Engineer: The target is a fibronectin type-III domain-containing protein from Aspergillus.

Target sequence: MRAMANLQVILSPVPPSATQPINLPINIAIHNPATTPVTFLNWGTPFDPKASILGVFHITDTTTDNPITLDTINFNRALPPSRDDLVEIPAESSMERTVTIPGVPLEEGHEYAVQAKGIWHGIWECARHEVTDSQLQSLDQRGEFESERAVFKVPSQQTS

Starting binder: MEYISLKKTPKHEFKLDVYELPDGNFALYAIRLADGEQKFVKEVPPEDFDLEKFYEDAEEVVEQ

Computed backbone of the complex, before any changes:
Amino acid sequence: MRAMANLQVILSPVPPSATQPINLPINIAIHNPATTPVTFLNWGTPFDPKASILGVFHITDTTTDNPITLDTINFNRALPPSRDDLVEIPAESSMERTVTIPGVPLEEGHEYAVQAKGIWHGIWECARHEVTDSQLQSLDQRGEFESERAVFKVPSQQTS
Amino acid sequence: MEYISLKKTPKHEFKLDVYELPDGNFALYAIRLADGEQKFVKEVPPEDFDLEKFYEDAEEVVEQ
């Protein structure tokens, strides 16, 4: 069985403005280190169009050592997935996008860490067009992702 | 299938449970944290997907 496909999720948060409401932009790279293309279903991943509200991102205030609570939903999608929800990362390549988490309860002058964590509900070592209808209906090739923690600071609005 | 743990905030005594429907609409339910009671909130087309509004509407339903 092919449960060994690995993609690396890399976060680069952009230090936000301290002006409320604080929106947090996160640059995301998903890297395929393999010599074959890898295709994944974007559901519940950083590339999900709704990633910011699906509990993909976890933020901790490292100044106070407290988690930051984000508003999320439990989202139930109809099977089978559309092929439009498949993303291919070519061999030895990365794809990048930016997700902005709106209205994060952050405090000026504090340091934070953000991490992406979740499940590849579908992940295959093949080109996007090679994923079969049977594979989409079964979704039996799954995996997990967990990025490194990425640190950022919210600037102080004080002059200095 | 991903299982999402409830996250408590001072403002929310419930969690939102959203279903993507075959016609592309979304069915919104609120699940009260105190007893797990599920209440239907509304069905919306995709262009009306609005998390802040969803929380407002769910709060109104849960408070009945």

Analyst: All structures and binding outcomes here are computed predictions that only experiments could confirm.

Engineer: The first trial is L6Q/K7G. Neither the binder's Leu6, in its first strand, nor Lys7, in the following loop, has a steady target contact. What happens?

Analyst: The design ranks far higher and becomes the template. Gln6 rests against the target's Trp43, Gly44 and His121, pairs backbones with Phe75 and hydrogen-bonds to Arg77. Binder Ile4 gains contacts too. Gly7 only grazes the target, but its lack of a side chain may let the strand settle in.

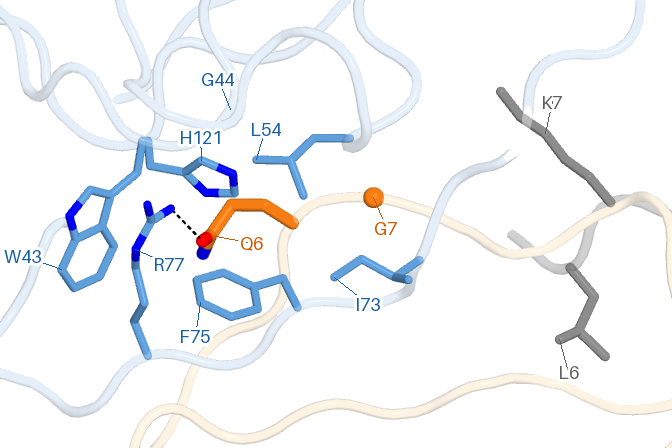
L6Q/K7G near target Trp43, Phe75 and Arg77, the old binder overlaid on the new pose, with old side chains gray, new ones orange and target residues blue. Each close-up shows one of several predicted models, with close polar atoms joined by dashes; the text counts only contacts that most of the models share.

Engineer: What about G7I/F49Q? Besides that glycine, it replaces binder Phe49, a loop residue lying against the target's Lys50 and Ile53.

Analyst: It is far less likely to bind, by the model, and no reliable pose emerges. Crowding at position 7 or lost aromatic packing could be responsible.

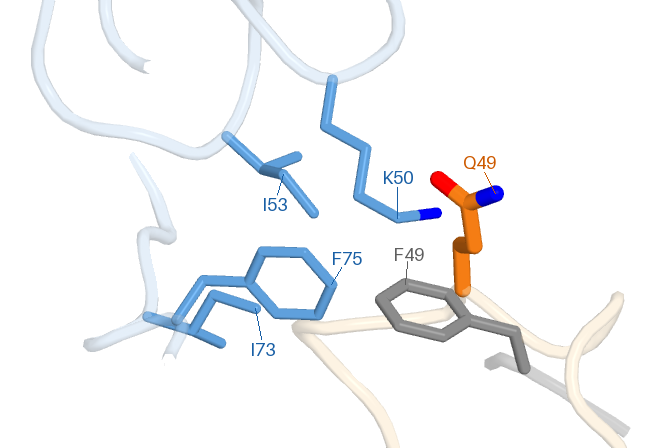
F49Q, overlaid on the earlier pose, near target Lys50 and Ile53.

Engineer: In Q6F/D17Q, the binder gives up Gln6, bonded to target Arg77, and second-strand Asp17, bonded to target Asn76.

Analyst: That ranks far lower. Phe6 packs broadly, reaching target Leu54, and Gln17 bonds to target Asn74 instead. Phenylalanine cannot keep the Arg77 hydrogen bond, which may matter more than added packing.

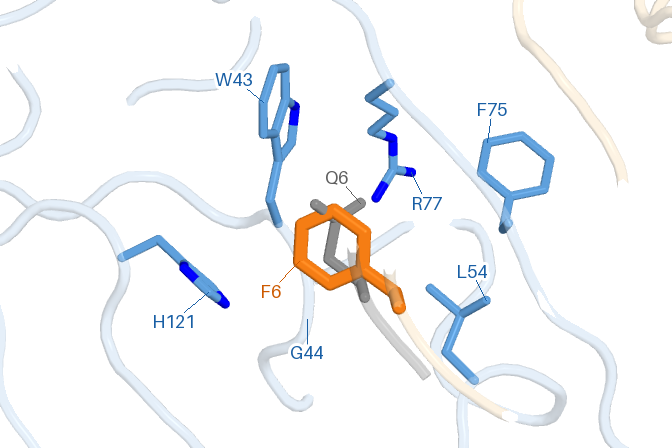
Q6F among target Trp43, Leu54, Arg77 and His121.

Engineer: And I4L/H12P? Binder Ile4 touches the target's Trp43, Leu79 and His121 and pairs backbones with Arg77. Binder His12, in a loop, has no lasting contact.

Analyst: The pair is predicted to be helpful, and both changes join the template. Leu4 keeps the same partners and Pro12 stays off the interface, while binder Ser5 and Gly7 gain hydrogen bonds to target Asn76 and Asn74, respectively. Leucine may seat the strand better, or proline may stiffen the loop.

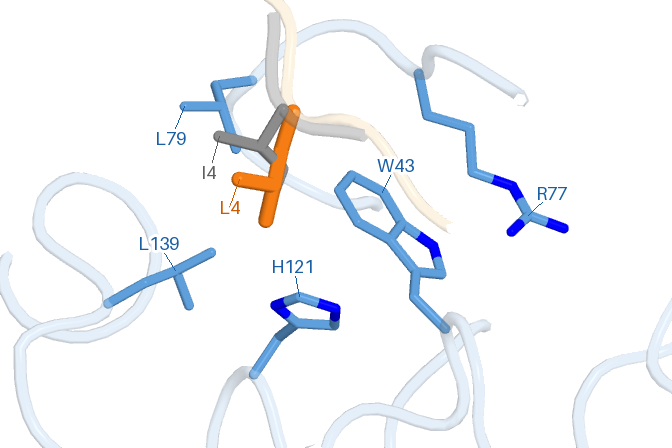
I4L beside target Trp43, Leu79 and His121.

Engineer: T9S/E63A alters the binder's loop residue Thr9, which hydrogen-bonds to target Asn74, and its helix residue Glu63, which has no steady contact.

Analyst: This one ranks lower. Ser9 only brushes the target, Ala63 stays clear, and binder Gly7 loses its bond to Asn74. Threonine's extra methyl group may help hold the loop in shape.

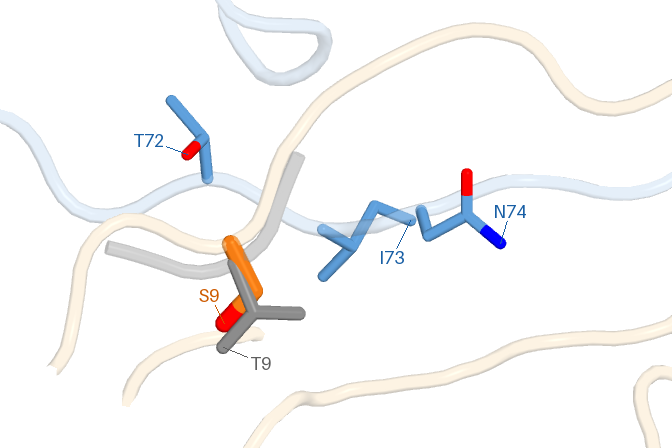
T9S beside target Thr72, Ile73 and Asn74.

Engineer: How about T9S/L16I? Along with Thr9, it changes the binder's second-strand Leu16, which touches target Ile73 and pairs backbones with Asn74.

Analyst: By the model, binding is less likely. Ile16 keeps the pairing but loses the Ile73 contact, and the loop again loses its bonds to Asn74. That repetition points toward Ser9, without isolating it.

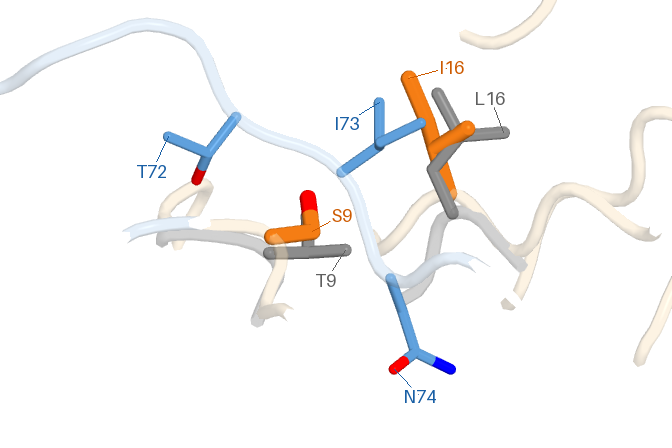
T9S/L16I with target Thr72, Ile73 and Asn74.

Engineer: Y3L/Q6M changes the binder's first strand, where Tyr3 lies along target Asn76, Arg77 and Ala78, and Gln6 bonds to Arg77.

Analyst: It is predicted to be harmful. Leu3 reaches only Ala78, and Met6 packs against Arg77 without a hydrogen bond. Losing either the broad ring or the polar amide could explain it.

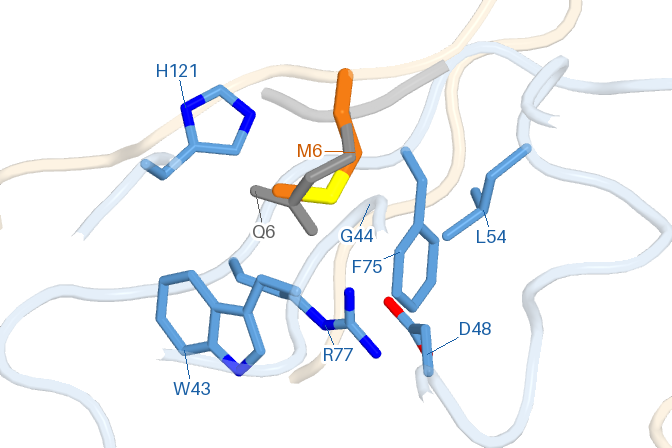
Q6M among target Trp43, Leu54, Phe75 and Arg77.

Engineer: What does L16I/Y55K do? Binder Leu16 touches target Ile73, and Tyr55, on the binder's helix, hydrogen-bonds to the backbone of target Thr72.

Analyst: It ranks far lower, although Lys55 forms a salt bridge with target Asp71 and Ile16 keeps its contacts. Binder Glu52 now sits near the like-charged Asp71, and binder residues 7 to 9 lose backbone hydrogen bonds. The salt bridge probably cannot offset those costs.

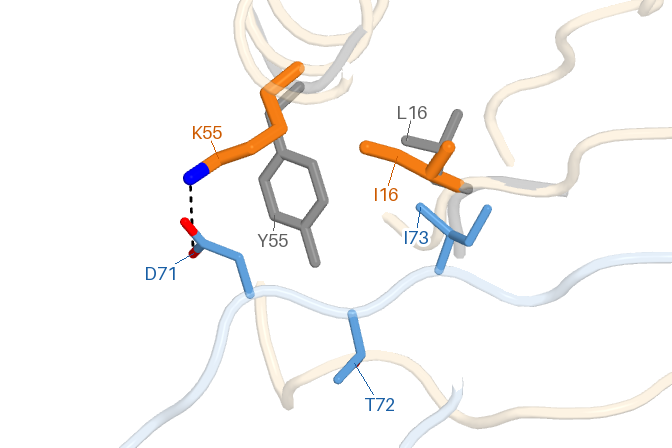
L16I/Y55K near target Asp71, Thr72 and Ile73.

Engineer: Take F26Y/F54M. In the binder, third-strand Phe26 leans on target Lys50 and Phe75, while helix residue Phe54 has no steady target partner.

Analyst: The changes are predicted to be harmless but bring no gain, so the template stays. Tyr26 keeps the same contacts, presumably because the ring is preserved, and Met54 makes none.

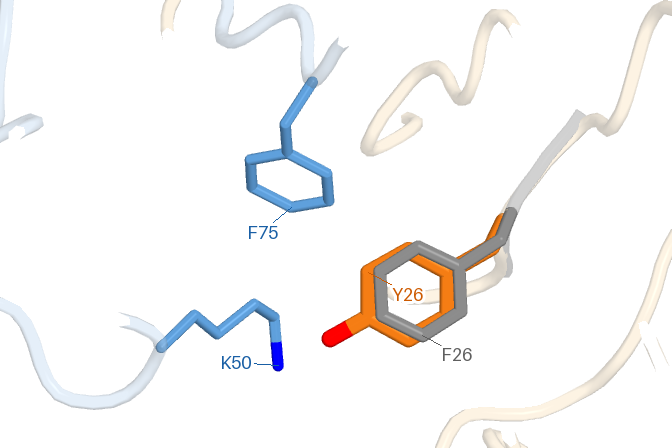
F26Y against target Lys50 and Phe75.

Engineer: And G7K/Y55K, where binder Gly7 bonds to target Asn74 and binder Tyr55 to target Thr72?

Analyst: The model makes binding far less likely. Lys55 again pairs with target Asp71, but Lys7 has no stable contact, the pose shifts, and the binder's first three residues lose interactions. A side chain at position 7 may dislodge that strand.

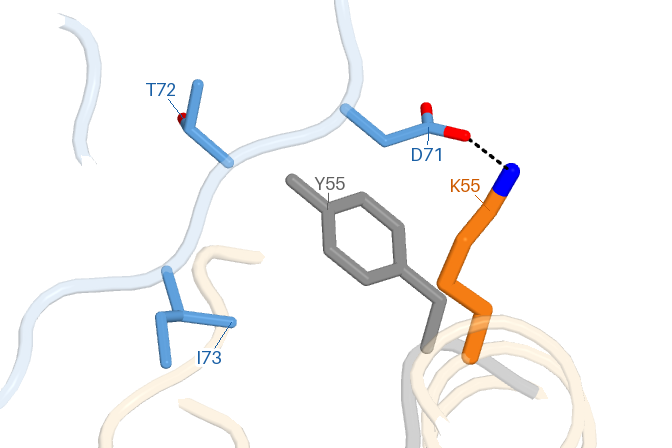
Y55K near target Asp71, Thr72 and Ile73.

Engineer: Q6L/T9S swaps the binder residues that bond to target Arg77 and Asn74, respectively. How does it fare?

Analyst: It ranks lower. Leu6 packs around target Trp43 without the Arg77 hydrogen bond, and Ser9 again lets go of Asn74. Other Ser9 variants fall similarly, so leucine's own cost is unclear. Leu6 does reach the target here, unlike at the start, which suggests that Gly7 helps the strand dock.

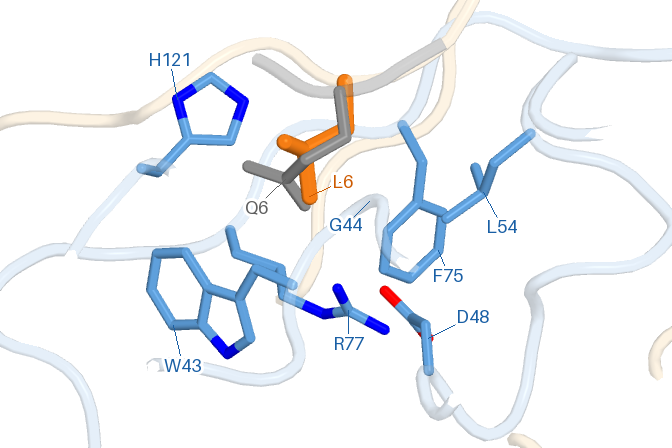
Q6L among target Trp43, Leu54, Arg77 and His121.

Engineer: Next is Q6V/L51H. Binder Gln6 meets target Trp43, Gly44 and Arg77, and Leu51, on the binder's helix, meets target Ile53 and Asp71.

Analyst: This is predicted to be very harmful. His51 keeps those neighbors. Val6 makes backbone bonds but packs only against Trp43, and binder Gly7 and Thr9 lose backbone bonds to target Asn74. A short side chain that branches near the backbone may fit poorly, though His51 could contribute.

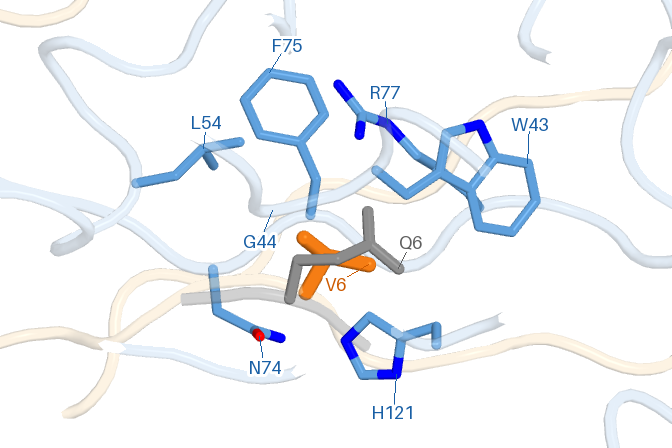
Q6V near target Trp43, Asn74, Phe75 and Arg77.

Engineer: What about P10H/D17H? The binder's loop residue Pro10 touches target Thr69 and Thr72, while its Asp17 now only skims target Asn74 and Asn76.

Analyst: It ranks about the same, leaving the template unchanged. His10 hydrogen-bonds to Thr72 but leaves Thr69, and His17 touches Asn74 and bonds to Asn76. The new bonds may merely replace ones made with water.

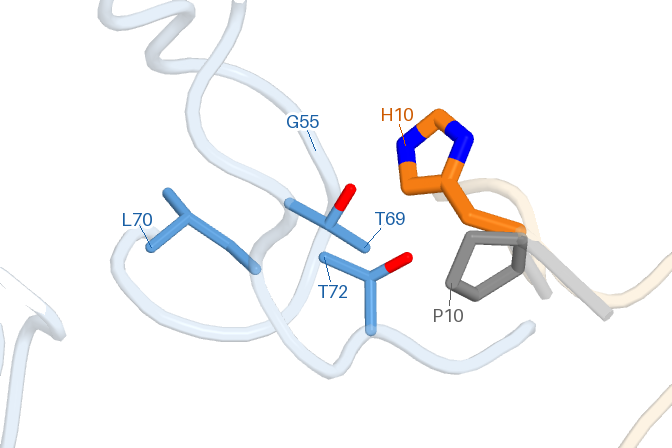
P10H near target Thr69 and Thr72.

Engineer: G7H/E20Y replaces binder Gly7, bonded to target Asn74, and second-strand Glu20, which touches target Phe75 and pairs backbones with Asn76.

Analyst: The variant ranks far lower, and its placement is too uncertain to read contacts. That fits a need for glycine at position 7, but Tyr20 may share the blame.

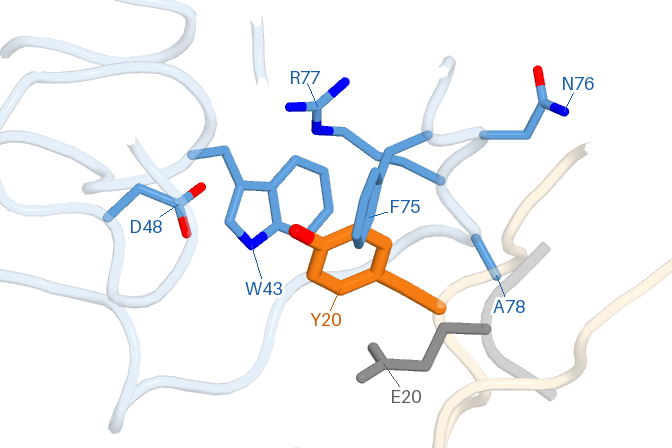
E20Y with target Phe75, Asn76 and Arg77.

Engineer: And Q6I/K15E? Binder Gln6 bonds to target Arg77, and Lys15, in the binder's second strand, rests on target Asn74.

Analyst: Binding is far less likely, by the model. Ile6 touches target Trp43 and His121 but lacks the Arg77 bond, and Glu15 loses contact. The loop's backbone bonds to Asn74 go, as with valine, so branching near the backbone may again be at fault.

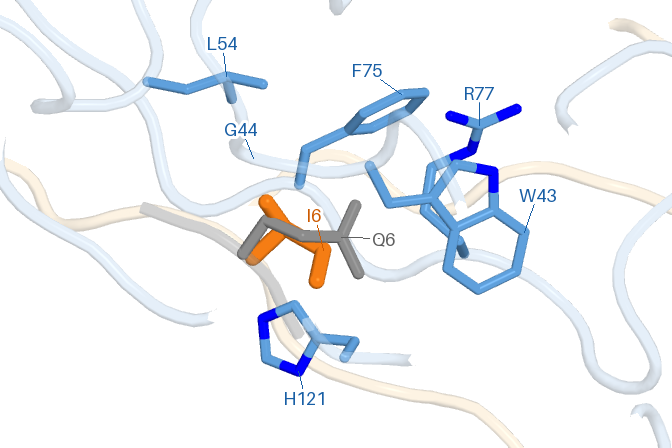
Q6I among target Trp43, Arg77 and His121.

Engineer: In D17P/V18L, binder Asp17 has little contact, while binder Val18 sits against target Ile73 and Phe75 and pairs backbones with Asn74 and Asn76.

Analyst: The combination is predicted to be harmful. Leu18 retains those contacts and Pro17 remains marginal, but binder Thr9 and Leu16 lose hydrogen bonds to Asn74. Proline, rigid and lacking a backbone NH, probably distorts the strand.

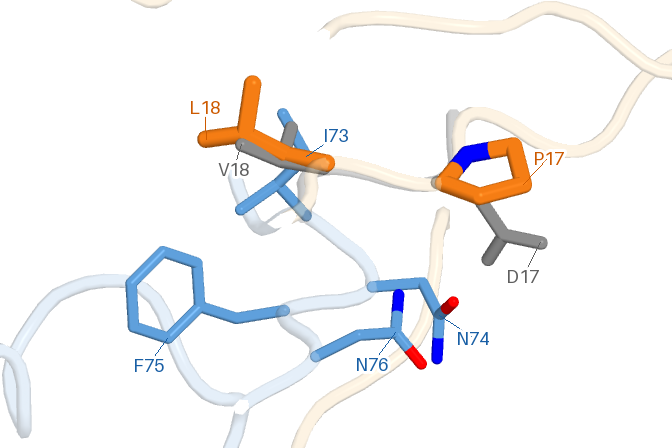
D17P/V18L along target Ile73, Asn74, Phe75 and Asn76.

Engineer: Which design comes out best overall?

Analyst: The template carrying I4L/L6Q/K7G/H12P, which ranks far higher than the start and has a confidently predicted interface.

Final binder: MEYLSQGKTPKPEFKLDVYELPDGNFALYAIRLADGEQKFVKEVPPEDFDLEKFYEDAEEVVEQ

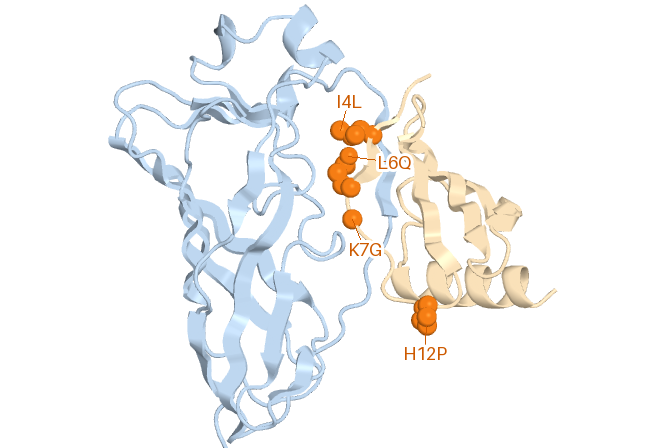
The final complex, with the target pale blue, the binder pale orange and side chains that differ from the start as orange spheres.

Engineer: So what does this target want from a binder?

Analyst: The predictions favor backbone pairing along target Ile73 to Leu79, using the binder's first two strands and adjoining loops. On the binder, they favor hydrophobic Leu4 against target Trp43, Leu79 and His121, and Gln6, which both packs and hydrogen-bonds to target Arg77. Tiny Gly7 and Thr9 appear to hold the loop against target Asn74. The preferred design also keeps aliphatic residues at binder positions 16, 18 and 51, aromatic rings at 3 and 26, and Tyr55 bonded to target Thr72.

They disfavor a side chain at binder position 7, hydrophobic replacements at 6, serine at 9, proline at 17 and lysine at 55, although each was tested alongside another change. Extra packing or a new salt bridge is not predicted to pay off when hydrogen bonds along the target's strand are lost.